# Fitting a minibinder to a competence protein from Pontibacillus litoralis

Our target is a competence protein from Pontibacillus litoralis, or possibly one domain of it.

Here is the target sequence: MVGIMKSSQYCSTYVVTEQTMGIFWNQDIEYASRIIEAERIIYCKKTSAQIVAESCNVYGASLQQRRDSMKHVLASRSKLPIAIDPKSCIFMFPTRSPRSIYCNWISFYQVHQCKDVGEGTMFIFNDLSTVTVPATASSLRKQMHRTAMGIAYYMKESMTQPTVLENND

And here is our starting design, a minibinder of 63 residues: MESLEELKAQLRVTIDKLIVSYRNSGIGGDDDDDDVEVSEESIKIYFQFLELLKQIKEAKKKQ

Computed backbone of the complex, before any changes:
């Protein structure tokens, strides 16, 4: 068997970390979201939108501030990737409109590969676990490229500030 | 085996290529336009960028 068996946990709130692979909507009346980490799956009462917004706040910037920055970088206003904590290299991109309850959020640095599987796109994460989302591979490759552009811009800006180059890329 | 400084220098070059590639692609405008595809050159630069990020992360662990 390839990969790691994952334990299930239940929580009221969740804050995105560098261990977070993705935040997925959950078809359940009480637990609105399902979060995948390398060693656990977490069922959370908060929606994916709430988790993203609250995580931004924890790391010191509002979701709106992160949206405004990315709007500038990408010259786009929809389906924006979010730099949840650029210092820890935590960037997530949505799989569809973030206004939809069906929107999933994928951690850019956790993705090893994605593949078209007919019914959607299968993400393969760095721990070799997989998830399939109902979006086209073309759409998701564009999202990954847009996210990489955002990361590159943040890195380029940090390289003009000597005190931050030694801490993160 | 490349040093952390050599990897960072390669990363700076690749960042500039990625930004230029993205701006030349037309992807950054309206994300509802599915007719715009990521070019093969942009995909190559993207994978170079990902590989450098991975190598730098590994090099920092050994620091």
């Amino acid at each position: 068997m390839v990969g790691i068996m994952k334990s299930s946990q239940y929580c009221s709130t969740y804050v995105v970390t560098e261990q977070t692979m993705g935040i997925f909507w959950n078809q359940d009346i009480e637990y609105a979201s399902r979060i995948i980490e390398a060693e656990r799956i977490i069922y959370c009462k908060k929606t994916s939108a709430q988790i993203v917004a609250e995580s931004c706040n924890v790391y010191g910037a509002s979701l709106q501030q992160r949206r405004d920055s990315m709007k500038h970088v990408l010259a786009s206003r929809s389906k924006l990737p979010i730099a949840i904590d650029p210092k820890s290299c935590i960037f997530m991109f949505p799989t569809r409109s973030p206004r939809s309850i069906y929107c999933n959020w994928i951690s850019f640095y956790q993705v090893h590969q994605c593949k078209d599987v007919g019914e959607g796109t299968m993400f393969i994460f760095n721990d070799l676990s997989t998830v399939t989302v109902p979006a086209t591979a073309s759409s998701l490759r564009k999202q990954m490229h847009r996210t990489a552009m955002g990361i590159a811009y943040y890195m380029k800006e940090s390289m003009t500030q000597p005190t931050v180059l030694e801490n993160n890329d | 085996m490349e040093s952390l400084e050599e990897l960072k220098a390669q990363l700076r070059v690749t960042i500039d290529k990625l930004i230029v590639s993205y701006r030349n692609s037309g992807i950054g405008g309206d994300d509802d336009d599915d007719d715009v595809e990521v070019s093969e050159e942009s995909i190559k630069i993207y994978f170079q960028f990902l590989e450098l990020l991975k190598q730098i992360k590994e090099a920092k662990k050994k620091q």

The site centers on a target helix running through Lys142, His145, Ala148, Met149, Ala152, Met155 and Met159, a largely nonpolar stretch with some basic side chains. Phe108 and Tyr109 lie to one side, and Leu74 and its adjoining loop to the other. The binder covers this surface with two helices joined by a long, acidic loop.

Every structure and binding outcome you will hear about is computed, not measured. In each round, we compare one edit to the binder with the best design so far, which I'll call the parent sequence.

## 1. Leu53Phe

We begin on the binder's second helix, where Leu53 rests against the target's Tyr109 and Met155. Swapping in phenylalanine is computed to be unfavorable, so leucine stays.

The ring keeps both partners and reaches the target's Cys89, but over on the binder's first helix, Leu11 and Ile15 lose touch with Met159. Perhaps the bulkier side chain fits only by shifting the binder.

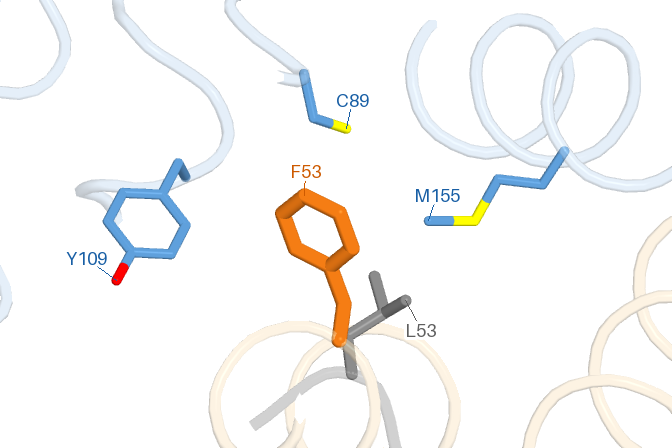
Leu53Phe beside the target's Cys89, Tyr109 and Met155, with the old side chain in gray, the new one in orange and target residues in blue. Only one of the repeated predictions is pictured each time, with dashes for its possible hydrogen bonds; the text follows the consensus of the predictions, so the two can differ.

## 2. Ile19Phe

Now take the same aromatic ring to the first helix, where Ile19 leans on the target's Met149. The prediction comes out level, and we keep isoleucine.

Phe19 holds Met149 and adds the target's Tyr153, while the binder's Ile15 and Phe49 slip off Met155. The changes may simply cancel.

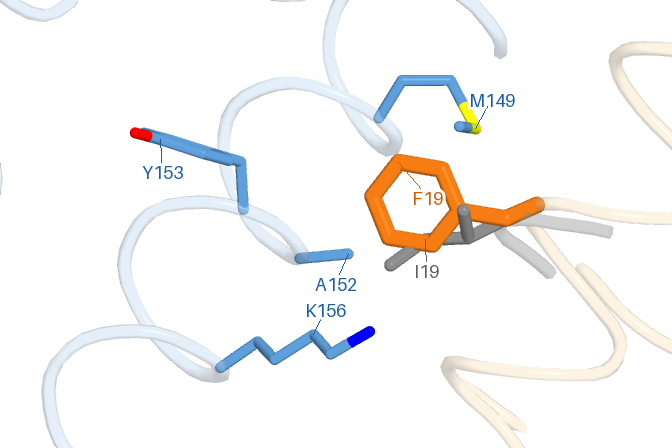
Ile19Phe with the target's Met149, Ala152, Tyr153 and Lys156.

## 3. Val36Ile

In the binder's loop, Val36 hydrogen bonds through its backbone to the target's Lys142. Lengthening it to isoleucine is computed to be neutral, and the parent sequence stands.

The same bond forms afterward. A backbone interaction presumably cares little about an extra carbon on the side chain.

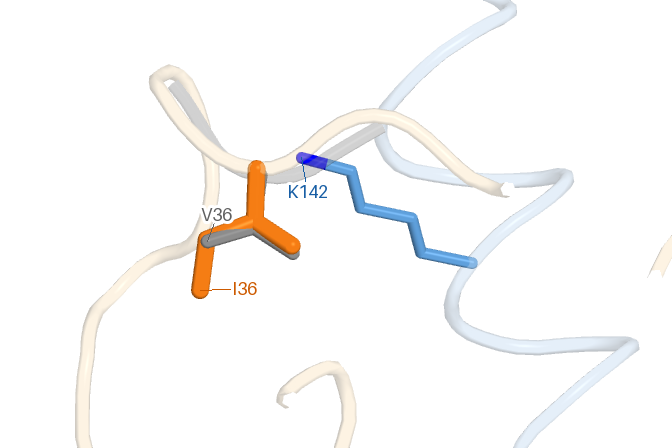
Val36Ile next to the target's Lys142.

## 4. Leu18Lys

Back on the first helix, Leu18 sits against the target's His145 and Ala148. We put lysine there. The result is a large predicted loss, and the edit is dropped.

Lys18 touches only Ala148, and the binder's Ile27 comes away from Arg146. The likely trouble is a positive charge in mostly nonpolar surroundings, where it gives up water and finds no acidic partner in return.

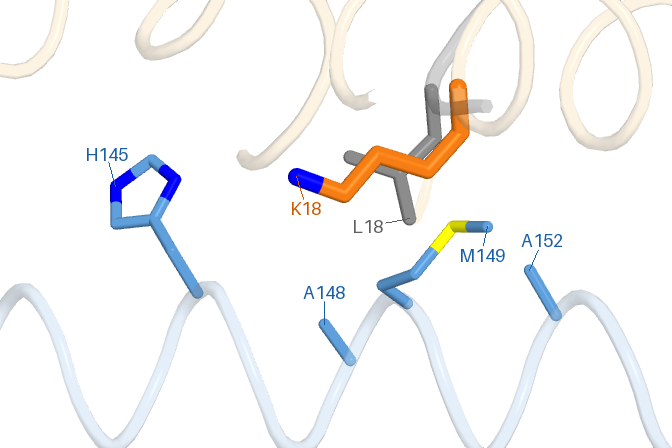
Leu18Lys facing the target's His145, Ala148, Met149 and Ala152.

## 5. Tyr46Leu

Tyr46, on the binder's second helix, spreads across the target's Phe108, Met144, His145 and Ala148. What happens with leucine in its place? We get a predicted gain, and Tyr46Leu enters the parent sequence.

Leu46 gives up Ala148 but keeps the rest. Look at the binder residues around it: Ser21 now hydrogen bonds to His145, Tyr22 settles against that histidine, and Ile43 reaches Arg141. My reading is that the tyrosine crowds this spot, and removing bulk lets its neighbors close in.

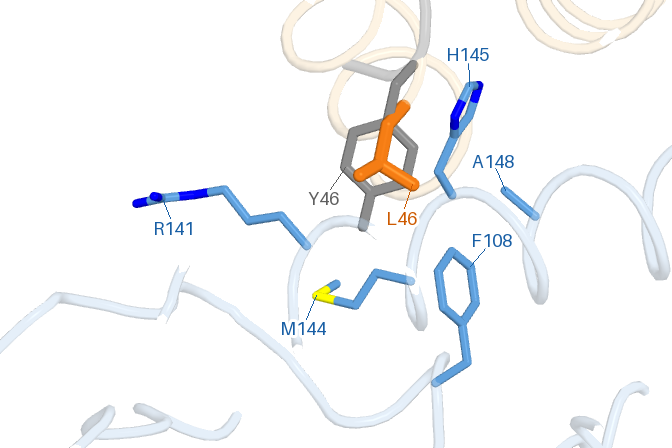
Tyr46Leu among the target's Phe108, Arg141, Met144, His145 and Ala148.

## 6. Lys57Arg

Farther along that helix, Lys57 forms a salt bridge with the target's Glu18 and lies against Tyr109. Arginine, which preserves the charge, brings no predicted change and is not adopted.

It retains both interactions and adds a hydrogen bond to the backbone of the target's Ser88, while the binder's Tyr22 loses its bond to the Leu74 backbone. This looks like an even trade.

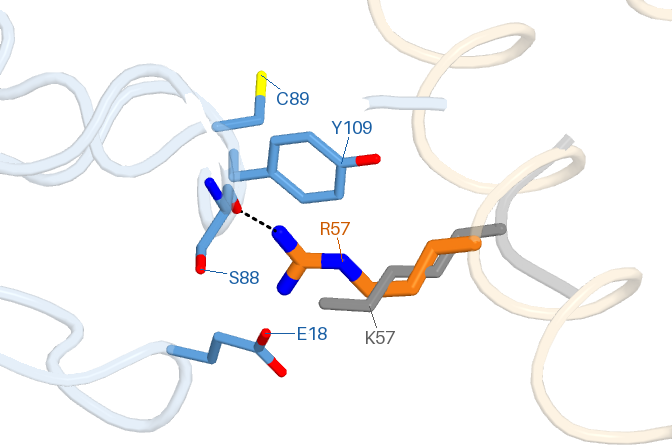
Lys57Arg near the target's Glu18, Ser88, Cys89 and Tyr109.

## 7. Leu11Ala

In the parent sequence, Leu11 of the first helix only grazes the target's Met155 and Met159. Cutting it back to alanine leaves predicted binding about where it was, so we retain leucine.

Ala11 still brushes Met155, and contacts around the target's His145 reshuffle. Such a glancing side chain probably has little to lose.

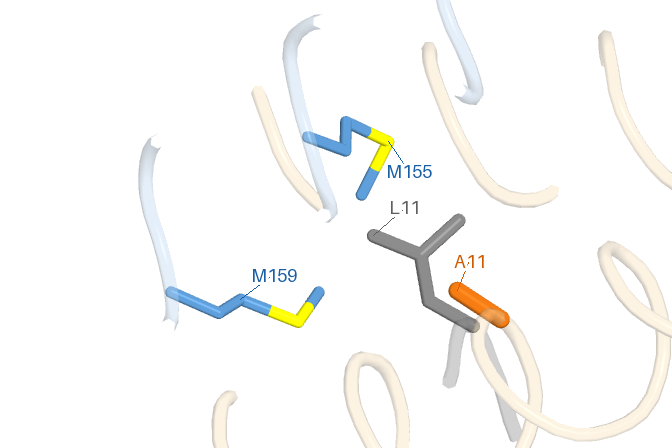
Leu11Ala opposite the target's Met155 and Met159.

## 8. Arg12Tyr

Next door, the binder's Arg12 lies along the target's Met159. We try tyrosine, and the computed result is a draw. Arginine remains.

Tyr12 meets the same methionine. Apparently either an arginine's carbon chain or an aromatic ring can cover it, and the charge is dispensable.

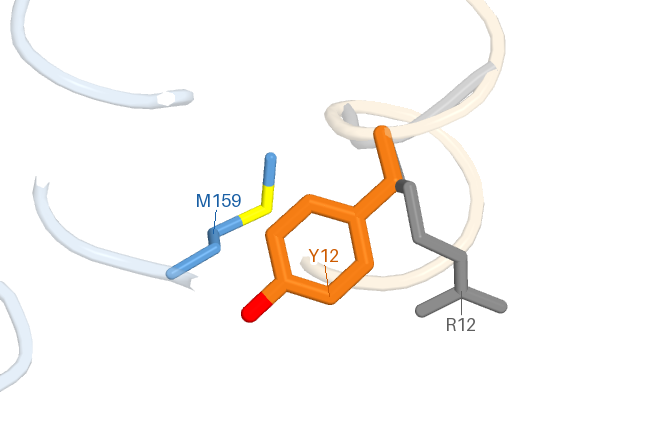
Arg12Tyr alongside the target's Met159.

## 9. Lys54Phe

On the second helix, Lys54 touches the target's Tyr109 and Asn126, and it hydrogen bonds to both Asn126 and the backbone of Val111. Replacing it with phenylalanine is computed to make no real difference, and the parent sequence is unchanged.

Phe54 keeps only its packing against Asn126. The lost hydrogen bonds may be worth little because water can satisfy the same groups.

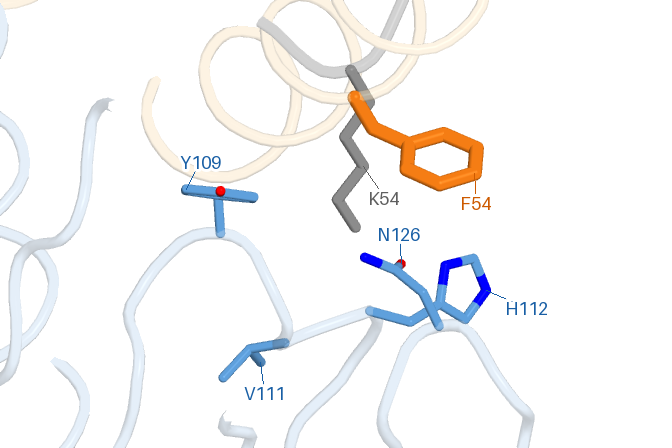
Lys54Phe with the target's Tyr109, Val111, His112 and Asn126.

## 10. Leu18Met

We return to the binder's Leu18, which now rests on the target's Ala148, and substitute methionine. There is neither a predicted gain nor a predicted loss, so leucine stays.

Met18 touches His145 as well as Ala148. Methionine and lysine are both long and flexible, yet only lysine is penalized here. That points to charge, more than shape, as the earlier problem.

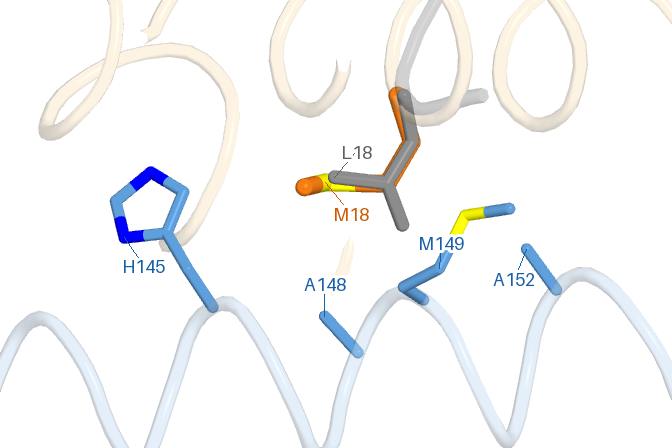
Leu18Met facing the target's His145, Ala148, Met149 and Ala152.

## 11. Leu53Tyr

At this stage, the binder's Leu53 contacts just the target's Met155. Tyrosine offers a ring with a hydroxyl at its tip. The computation calls this edit unfavorable, and we set it aside.

Tyr53 hydrogen bonds to the backbone of the target's Cys89 and packs against Cys89, Phe108, Tyr109, Ile151 and Met155. Elsewhere, though, the binder's Ser21 and Val38 let go of His145, and Phe49 leaves Ala152. As with phenylalanine, the ring seems to win local contacts by disturbing the wider fit.

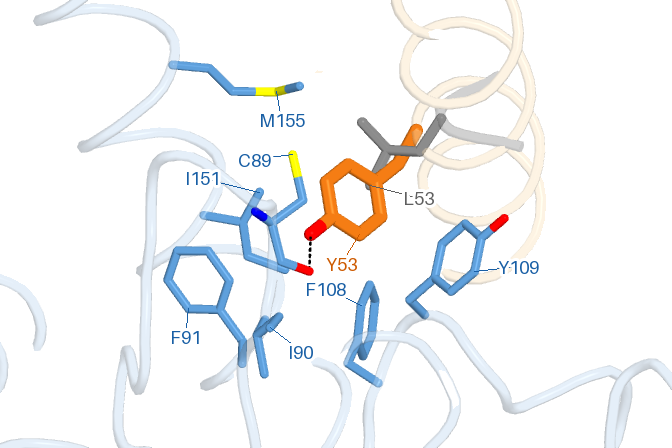
Leu53Tyr surrounded by the target's Cys89, Phe108, Tyr109, Ile151 and Met155.

## 12. Lys57Glu

Now we reverse the charge of the binder's Lys57, which pairs with the target's Glu18 and touches Tyr109. Glutamate is computed to be neutral, and we don't carry it forward.

Glu57 loses both partners and touches the target's Cys89 instead. Since lysine, arginine and glutamate all fare alike, the salt bridge probably contributes little.

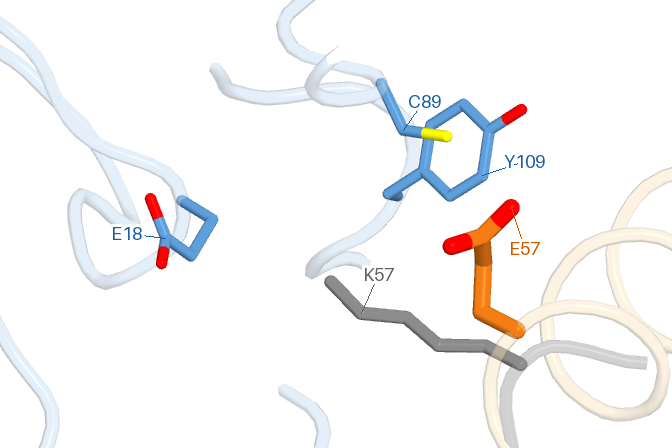
Lys57Glu near the target's Glu18, Cys89 and Tyr109.

## 13. Lys60Ile

Near the end of the binder's second helix, Lys60 has no lasting contact with the target. With isoleucine there, predicted binding holds steady, and we keep lysine.

Ile60 finds no stable partner either, so the position appears to lie outside the interface.

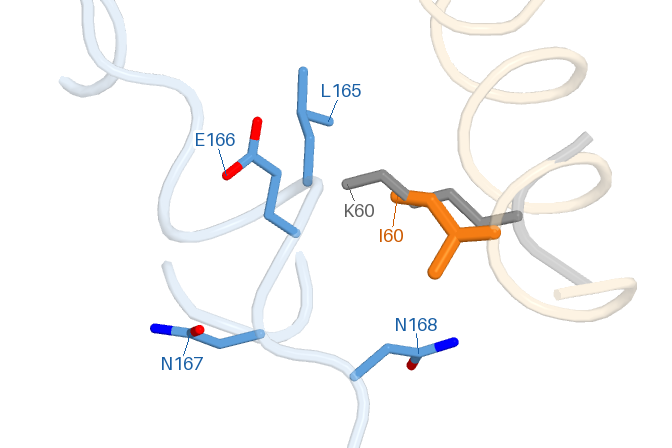
Lys60Ile with the target's Leu165, Glu166, Asn167 and Asn168.

## 14. Leu46Ala

The binder's Leu46 lies against the target's Phe108, Met144 and His145. Suppose we trim it to alanine. This edit is computed to be favorable, and Leu46Ala becomes part of the parent sequence.

Ala46 touches only His145, but the binder's Ser42 now reaches that histidine too, and Leu18 meets Met149. From tyrosine to leucine to alanine, each step down in size brings a predicted gain. A small residue likely lets the binder seat more closely on the target helix, and alanine also suits a helical backbone.

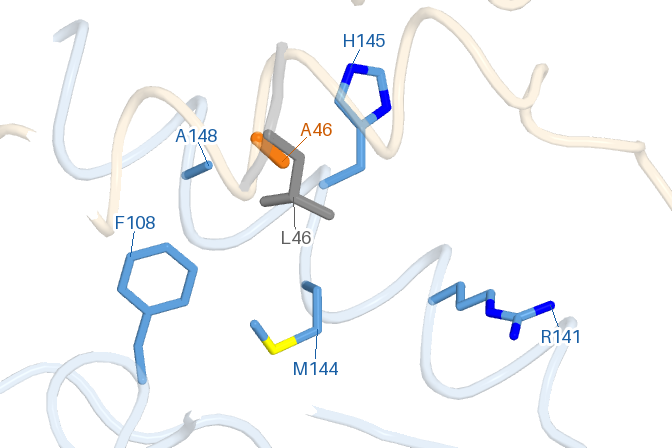
Leu46Ala among the target's Phe108, Arg141, Met144, His145 and Ala148.

## 15. Asp32Ser

Out in the binder's loop, Asp32 hydrogen bonds to the target's Ser78, touches Lys79 and forms a salt bridge with Arg146. Changing it to serine produces no clear predicted shift, so aspartate stays.

Ser32 has no steady partner at all. The contacts don't explain why this costs nothing, though a flexible loop may never hold them firmly.

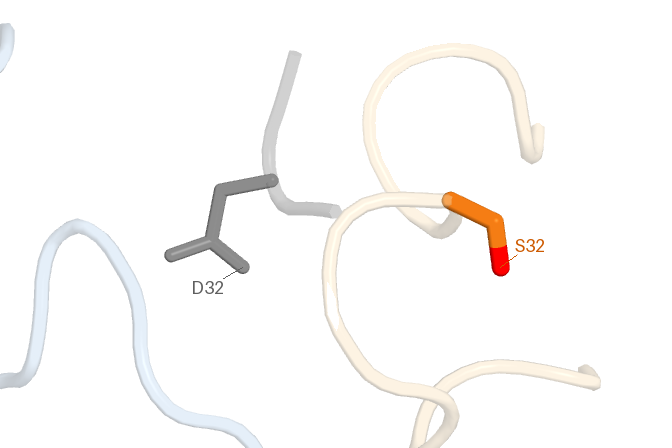
Asp32Ser, with the old binder overlaid on the new pose and no target residue near enough to be drawn.

## 16. Val38Leu

Later in that loop, Val38 nestles against the target's Lys142 and His145. Leucine is computed to do about as well, leaving the parent sequence as it is.

Leu38 keeps both neighbors and extends to the target's Arg141. There seems to be room for a larger side chain, but little reward for it.

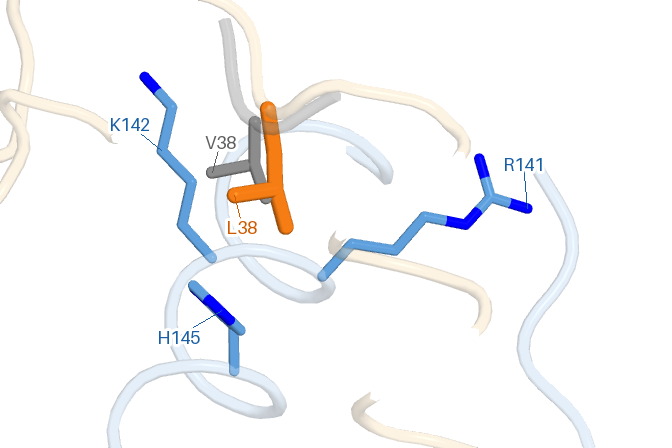
Val38Leu beside the target's Arg141, Lys142 and His145.

## 17. Phe49Val

Phe49, on the binder's second helix, sits among the target's Phe108, Ala148, Ile151, Ala152 and Met155. We shorten it to valine. The edit is computed to be strongly unfavorable, and phenylalanine stays.

Val49 makes no persistent contact with the target, and the binder's Ile15 and Leu18 lose Lys156 and Ala152, respectively. The small target alanines probably leave a nonpolar hollow that the ring fills and valine cannot reach. Valine is also a poorer helix former.

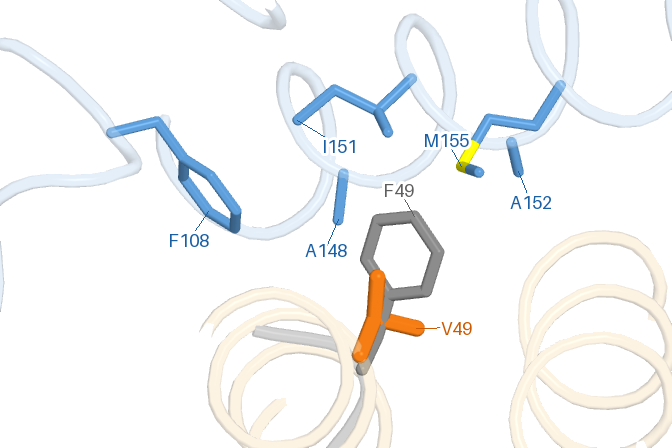
Phe49Val facing the target's Phe108, Ala148, Ile151, Ala152 and Met155.

## 18. Lys57Arg

With Ala46 in the parent sequence, the binder's Lys57 still pairs with the target's Glu18 and rests on Tyr109. We try arginine again. Predicted binding is essentially unchanged, and lysine is retained.

This time Arg57 forgoes the salt bridge, packing on Tyr109 and hydrogen bonding to it and to the target's Ser88 backbone. These polar partners appear to be interchangeable.

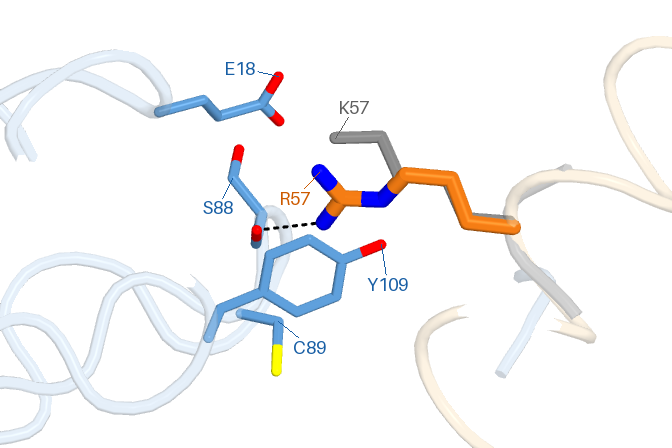
Lys57Arg in the Ala46 design, near the target's Glu18, Ser88, Cys89 and Tyr109.

## What this target wants from a binder

Our best design comes from round 14, and here is its sequence: MESLEELKAQLRVTIDKLIVSYRNSGIGGDDDDDDVEVSEESIKIAFQFLELLKQIKEAKKKQ

It differs from the start only by Tyr46Ala, reached by way of leucine. That amounts to a large predicted gain, and the interface is modelled with confidence.

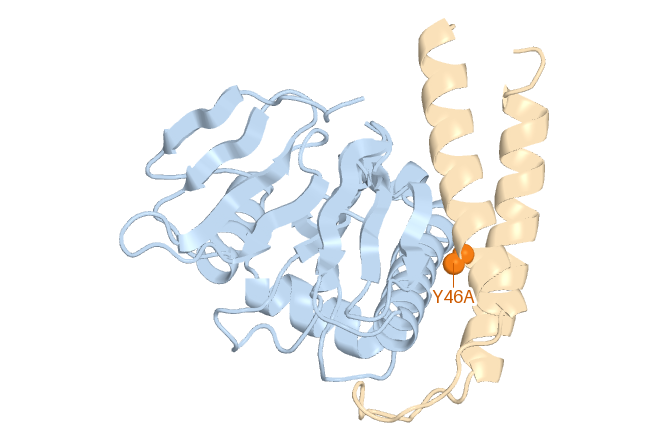
The whole final complex, with the target in pale blue, the binder in pale orange and the side chain that differs from the start as orange spheres.

So what do the predictions favor? They favor a large nonpolar side chain, phenylalanine, at binder position 49, filling the space among the target's Phe108, Ala148, Ile151, Ala152 and Met155. At position 18 they favor an uncharged, hydrophobic residue such as leucine or methionine. Position 46 does best small, with alanine against the target's His145, and position 53 does best as leucine against Met155.

Around that core, the binder's Ile15, Tyr22 and Leu50 add packing, Ser21 hydrogen bonds to His145, and Asp16 pairs with Lys156. None of those binder residues is edited here, so their importance is untested. Positions 11, 12, 19, 32, 36, 38, 54, 57 and 60 tolerate the edits tried, and neither adding nor removing polar contacts at the rim moves the prediction much.

The predictions argue against lysine at 18, bulk at 46, shrinking the ring at 49 and adding one at 53. Above all, they favor a close, nonpolar fit along the target helix, even when that means a side chain touches less.